The target is a predicted ferric uptake regulator from Clostridia, and the sequence used may represent just one domain of it.

Target sequence: MNRDLSLYEKLIKKKGYKFTTQKRIVLLEMINANTHLSVNQIYERIKHTNIGLATVYRSLKIFDDLNIVKKININDINYYEMKIFSGKLLHVHFKCTKCNSIIDIDNIDLIIEYIKLNKKVEEENNLEVNDVNIMLSGVCSKCKGDKICQDQQSLEK

The binder is a 66-residue helical minibinder.

Starting sequence: MKSIEEIVKELPIELFEAFLDSDDDELERAYERIYRRIFRQIDDPNDRIILEFKFKMFVRHLRRLR

The site combines three parts of the target: an N-terminal helix bearing L7 and L11 among charged residues, a loop containing I84, F85 and L89, and a helix running through I108 to E122, followed by a loop around N130. The binder meets them with helices 1 and 3. Every structure and binding effect described here is computed, with nothing measured. Each step makes substitutions in the incumbent, the best design so far.

## Step 1: F16I and L65Y

Problem: What happens when the starting binder takes F16I in helix 1 and L65Y in helix 3?

Solution: The modelled interaction gets weaker, so neither is kept. I16 retains the phenylalanine's target partners, L7, L11 and F85. Y65 gives up a backbone hydrogen bond to target K15 but packs against L11, K15 and L66 and bonds to the L66 backbone. Losses elsewhere may outweigh this: binder F58 leaves target I84 and F85, and binder R64 loses its hydrogen bond to target N130.

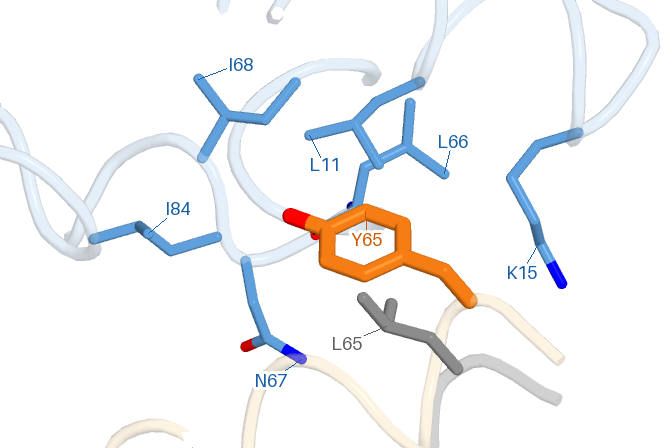
L65Y near target L11, K15 and L66, with the old side chain gray, the new one orange and target residues blue. Throughout, dashed lines are the polar contacts of just the one model drawn; the description keeps to bonds found in a majority of the models.

## Step 2: E17L and I49S

Problem: How does the binder fare with E17L in helix 1 and I49S in helix 3?

Solution: Predicted binding is about the same, and the incumbent stays. L17 trades a salt bridge with target R3 for packing against L7, while the small S49 only grazes target I115, where isoleucine had rested. Either these contacts matter little or the changes cancel.

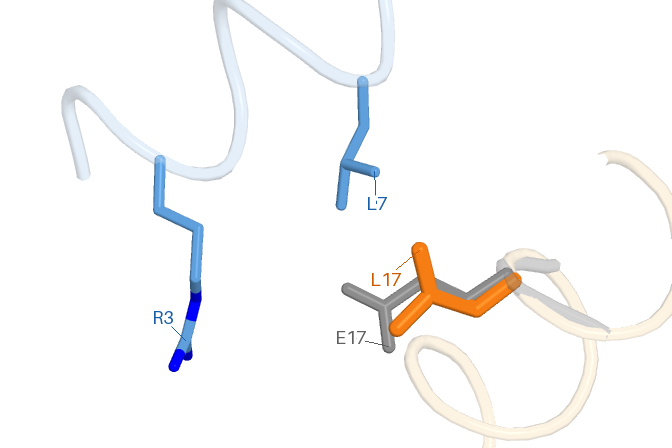
E17L beside target R3 and L7.

## Step 3: K56R and L65H

Problem: What follows from K56R and L65H, both in helix 3?

Solution: This variant is predicted to bind more weakly and is dropped. R56 keeps the positive charge yet loses the salt bridge to target E122, showing that even a conservative substitution can break a pairing. H65 hydrogen-bonds to target N67 in place of the backbone bond to K15. Either change could be responsible.

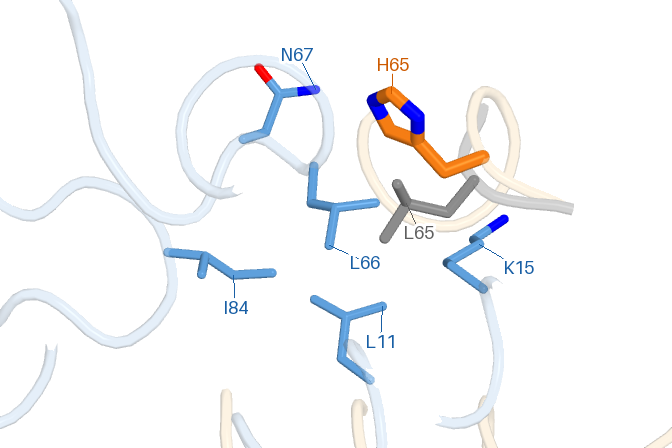
L65H with target K15, L66 and N67.

## Step 4: F16M and R60L

Problem: Helix 1 receives F16M and helix 3 receives R60L. Which way does the prediction move?

Solution: It hardly moves, leaving the incumbent in place. M16 stays against target L7 and F85, exchanging L11 for I84. L60 loses arginine's salt bridge to target E122 and hydrogen bond to the V129 backbone, but lies against E128 and N130. New contacts, including binder F19 bonding through its backbone to target K14 and binder L20 meeting target L11, may compensate.

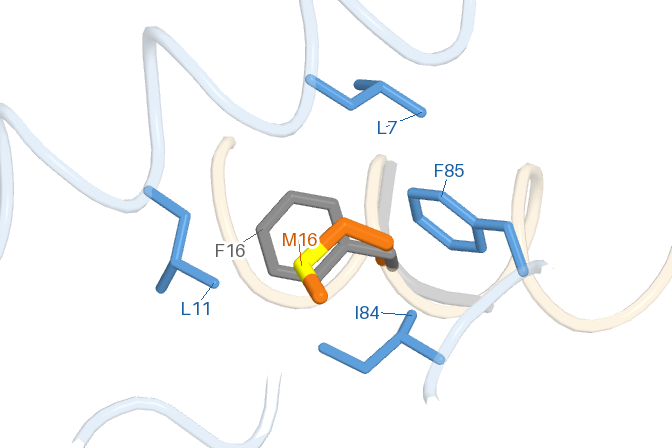
F16M among target L7, L11, I84 and F85.

## Step 5: R64Y and L65G

Problem: What do R64Y and L65G do at the end of helix 3?

Solution: The modelled interaction gets much weaker, and both are discarded. Y64 still touches target N130 but no longer hydrogen-bonds to it, and the backbone bond from binder position 65 moves from target K15 to N67. With gains elsewhere, the contacts do not explain so large a fall. Glycine may loosen the helix end.

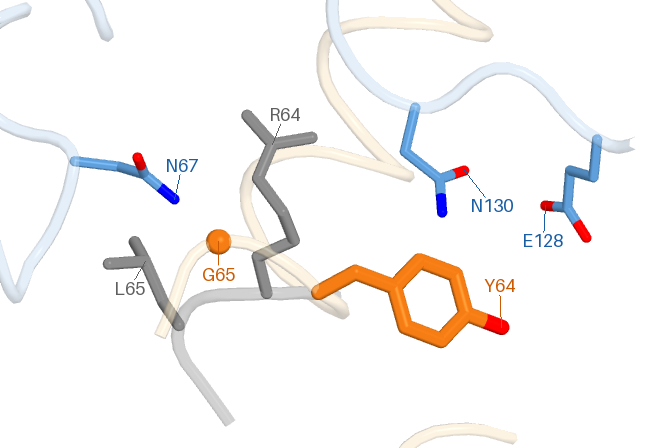
L65G and R64Y near target N67, E128 and N130, with the old binder laid onto the new pose.

## Step 6: F16M and I50N

Problem: Suppose F16M is paired with I50N in helix 3. What results?

Solution: Predicted binding is far weaker, so the incumbent stands. I50 nestled among target L89, I108, I111 and I112, whereas N50 reaches only I108. M16 keeps the phenylalanine's partners and adds target I84. Since F16M was tolerated in step 4, the likelier cause is placing a polar amide in a hydrophobic patch.

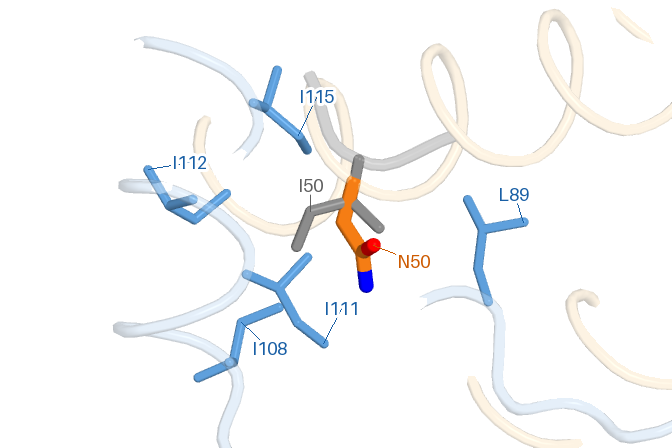
I50N facing target L89, I108, I111 and I112.

## Step 7: M57F and R60I

Problem: How does helix 3 respond to M57F with R60I?

Solution: The modelled interaction weakens, and the pair is set aside. F57 extends methionine's contact with target N130 to V129 and D131. I60, however, touches only N130, giving up target E122, E128 and V129, and binder R64 comes away from N130. The added packing apparently cannot repay the lost polar bonds.

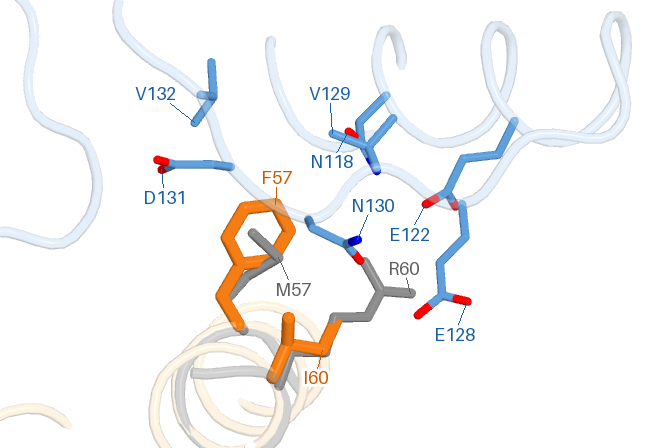
M57F and R60I with target E122, E128, V129, N130 and D131.

## Step 8: E17W and F53I

Problem: What is the effect of E17W in helix 1 with F53I in helix 3?

Solution: The variant is predicted to bind far more weakly and is rejected. It cannot be placed reliably on the target, so its contacts are unknown. Previously, E17 paired with target R3 and the F53 ring lay against target Y114, I115 and N118. Step 2 tolerated losing that salt bridge, which casts suspicion on F53I, although tryptophan's bulk could also hurt.

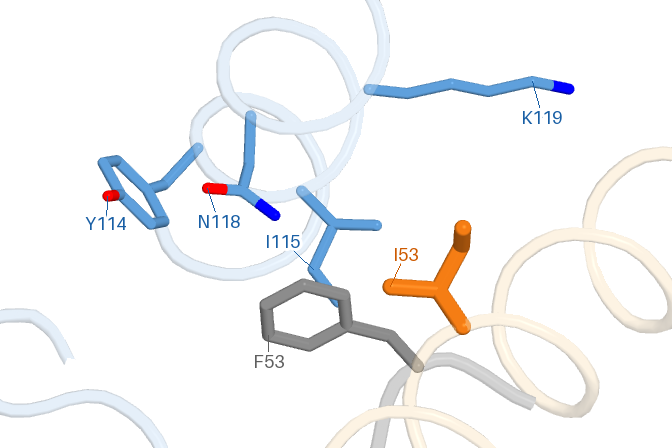
F53I with target Y114, I115 and N118.

## Step 9: K56Y and R66P

Problem: K56Y alters helix 3, and R66P the binder's C-terminal residue. What should we expect?

Solution: Weaker binding is predicted, and neither carries forward. Y56 loses the salt bridge to target E122 and finds no lasting partner. Where R66 only brushed target K15, P66 makes a backbone hydrogen bond to it, but binder L65 loses its own. The missing salt bridge is a plausible net cost, as in step 3.

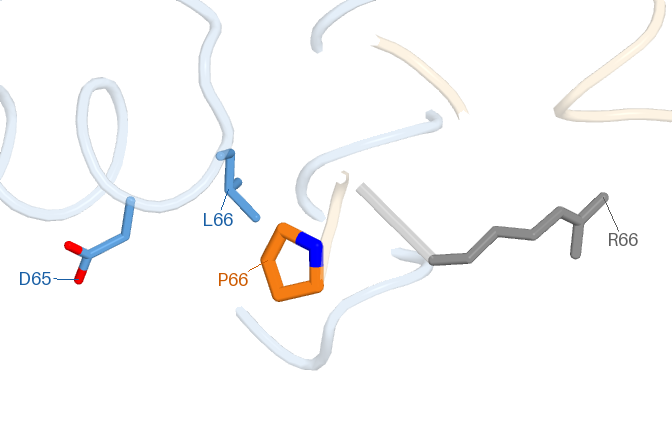
R66P near target D65 and L66, with the old binder superposed on the new pose.

## Step 10: I4T and F53I

Problem: What if F53I comes with I4T, early in helix 1?

Solution: The modelled interaction gets much weaker, and the incumbent remains. Again, no reliable bound arrangement emerges. I4 had only skimmed target I108, so the loss of the F53 ring, shared with step 8, is the stronger suspect, though it is never tested alone.

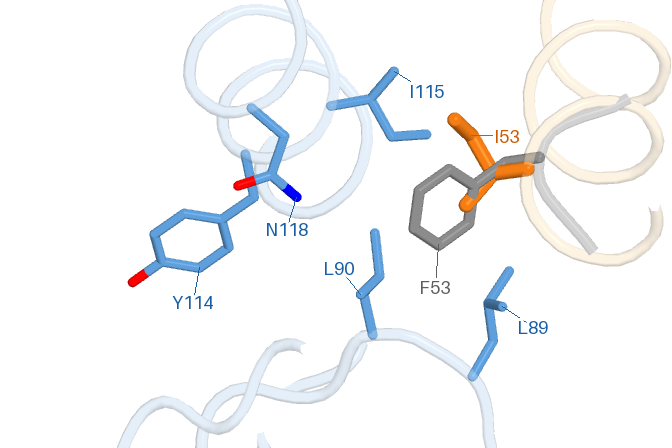
F53I amid target L89, Y114, I115 and N118.

## Step 11: D47S and R60V

Problem: D47S and R60V remove opposite charges from helix 3. How does the design fare?

Solution: It is predicted to bind more weakly and is not kept. Binder position 47 has no persistent target contact with either side chain. V60 touches target N130 but cannot replace arginine's bonds to E122 and V129, and binder R64 again leaves N130. Since leucine was tolerated at 60, β-branched valine and isoleucine may suit this helical position less well.

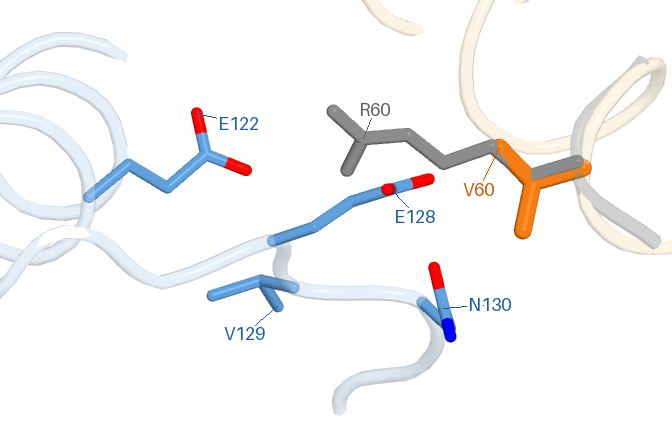
R60V beside target E122, E128, V129 and N130.

## Step 12: F16I and I49V

Problem: F16I and I49V both keep hydrophobic character. What happens to predicted binding?

Solution: It weakens, so the incumbent is unchanged. V49 still meets target I115, while I16 exchanges target L11 for I84, and binder F58 loses target F85. Both variants containing F16I disturb F58, suggesting that isoleucine supports this hydrophobic cluster less well than phenylalanine.

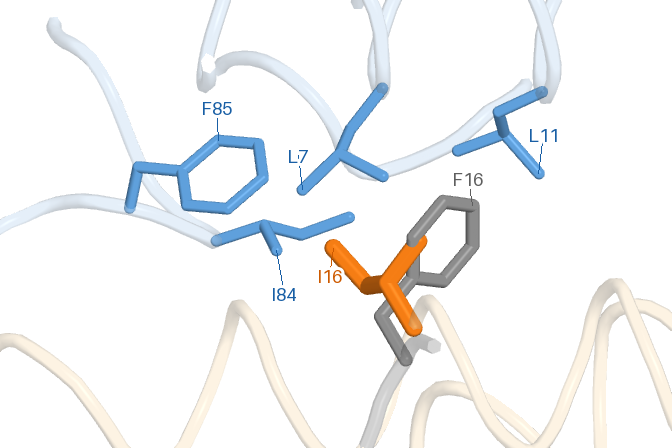
F16I against target L7, L11, I84 and F85.

## Step 13: E17K and I50K

Problem: What comes of adding lysines to helices 1 and 3 through E17K and I50K?

Solution: The modelled interaction gets weaker, and both are dropped. K17 rests on target L7 without the former salt bridge to R3. K50 keeps target L89, I108 and I112 but loses I111. Lysine's long hydrocarbon stem may partly imitate isoleucine, which would fit a milder decline than in the I50N variant.

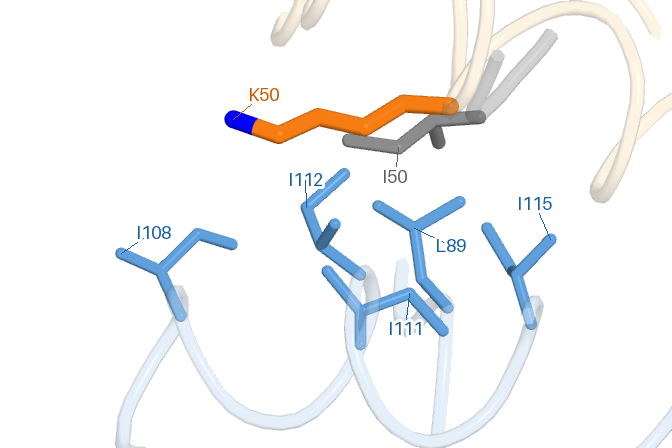
I50K among target L89, I108, I111 and I112.

## Step 14: E32R and H61Y

Problem: How does the binder respond to E32R in helix 2 and H61Y in helix 3?

Solution: It is predicted to bind more tightly, and both substitutions enter the new incumbent. H61 made only glancing contact with target K83 and N130. Y61 lies against target N67 and I84 and hydrogen-bonds to the L66 backbone, a setting suited to a ring tipped with a hydroxyl. Binder position 32 has no lasting target contact before or after, so H61Y is the probable contributor, though a charge effect from E32R remains possible.

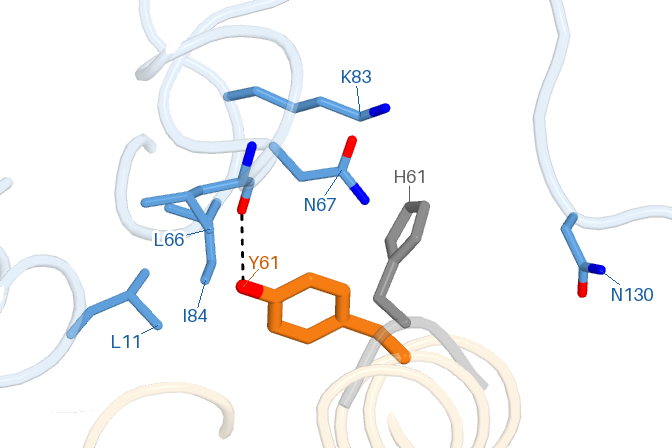
H61Y with target L66, N67, K83, I84 and N130.

## Step 15: K9H and K54M

Problem: On this new incumbent, what do K9H in helix 1 and K54M in helix 3 do?

Solution: The modelled interaction holds about level, and neither is adopted. H9 stays against target G87 but loses a hydrogen bond to the backbone of target M1. M54 settles onto target L89, which lysine only grazed in the incumbent. A small loss and a small gain may balance.

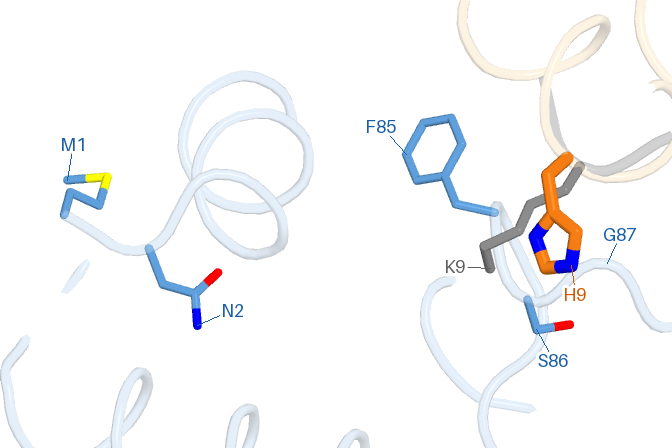
K9H near target M1, S86 and G87.

## Step 16: I13G and F16H

Problem: Where do I13G and F16H, a turn apart in helix 1, take the design?

Solution: Predicted binding gets weaker, and the incumbent stays. G13 scarcely reaches isoleucine's target partners, R3 and L7. H16 touches only target L7, whereas the incumbent's F16 meets target K10, L11 and F85. A smaller, more polar ring probably covers this patch poorly, and glycine may also destabilize the helix.

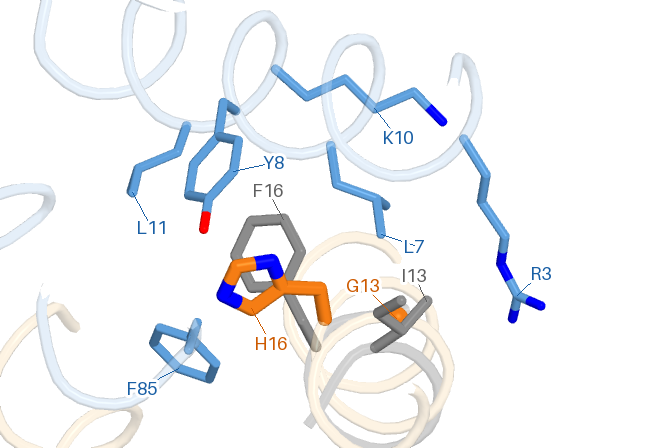
F16H and I13G with target R3, L7, K10, L11 and F85.

## Step 17: F53I and R60H

Problem: What does the prediction make of F53I with R60H in helix 3?

Solution: The modelled interaction weakens, so both are discarded. I53 retains only target I115, where phenylalanine also spanned I111, Y114 and N118. H60 touches target N130 and loses arginine's links to E122, E128 and V129. Either could contribute, but the shrunken footprint at binder position 53 offers a reason why every F53I variant falls behind.

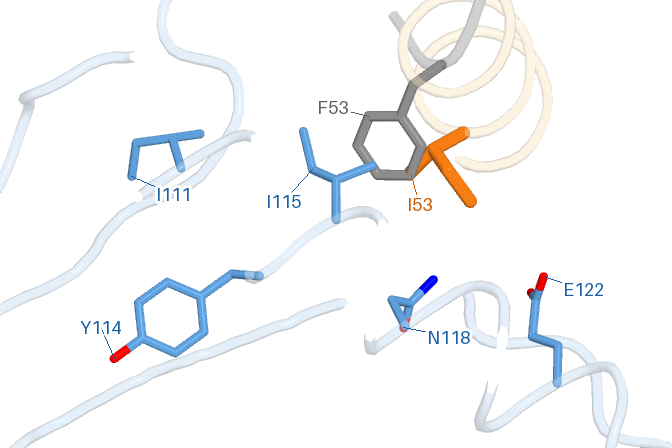
F53I beside target I111, Y114, I115 and N118.

## Step 18: P12K and I13A

Problem: What happens when neighbours in helix 1 change through P12K and I13A?

Solution: The modelled interaction gets stronger, making this variant the incumbent. K12 preserves proline's contact with target F85 and adds hydrogen bonds to the backbone of I84 and S86, plausibly because lysine offers donors that proline lacks. A13 keeps target L7 but releases R3. Binder E5 also gains packing against target G87 and L89, and binder K9 forms a salt bridge with target D4. The two substitutions' contributions cannot be separated.

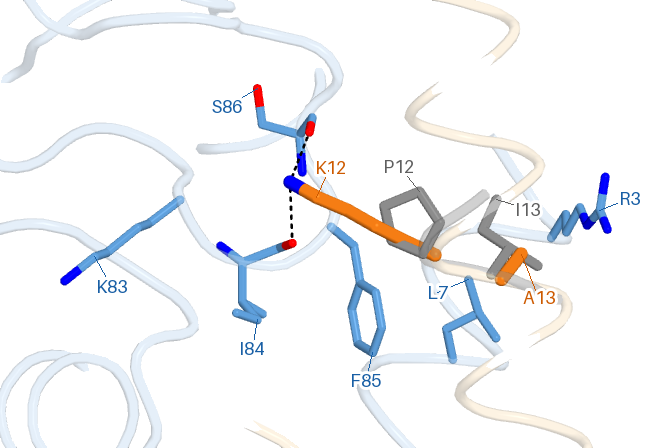
P12K and I13A with target R3, L7, I84, F85 and S86.

## What this target wants

The best design carries P12K, I13A, E32R and H61Y, and is predicted to bind far more tightly than the start, with a confidently modelled interface.

Final sequence: MKSIEEIVKELKAELFEAFLDSDDDELERAYRRIYRRIFRQIDDPNDRIILEFKFKMFVRYLRRLR

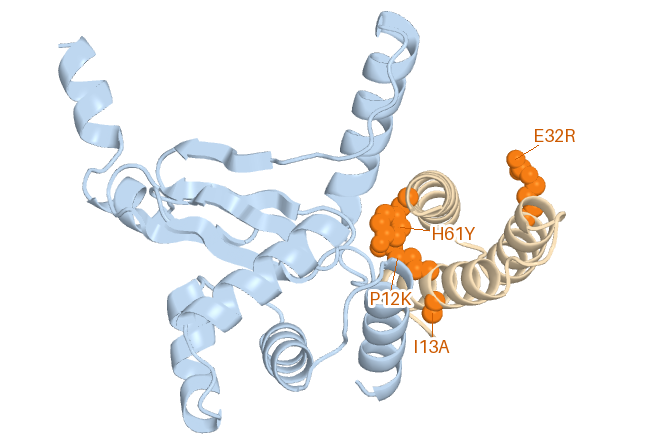
The whole final complex, with the target pale blue, the binder pale orange and side chains that differ from the start as orange spheres.

The predictions favor a hydrophobic centre, though each positional preference is inferred from paired substitutions. Binder position 50 suits an aliphatic side chain against target L89, I111 and I112, and position 53 a broad aromatic ring across target I111, Y114, I115 and N118. Binder F16 and F58 cover the patch around target F85, with methionine apparently tolerable at 16.

Around that centre, the predictions favor side chains that reach polar partners. These are binder K56 and R60 for target E122, binder R64 for target N130, a tyrosine at 61 for the target's L66 backbone, and a lysine at 12, alongside alanine at 13, for the backbone of target I84 and S86. Binder positions 9, 17, 49 and 54 appear to allow some variation.

The predictions argue against polar residues at binder position 50, isoleucine at 53, isoleucine or histidine at 16, β-branched residues or histidine at 60, and glycine in the contacting helices. Every variant that replaces binder K56 or L65 is also predicted to bind more weakly, even where it makes new contacts.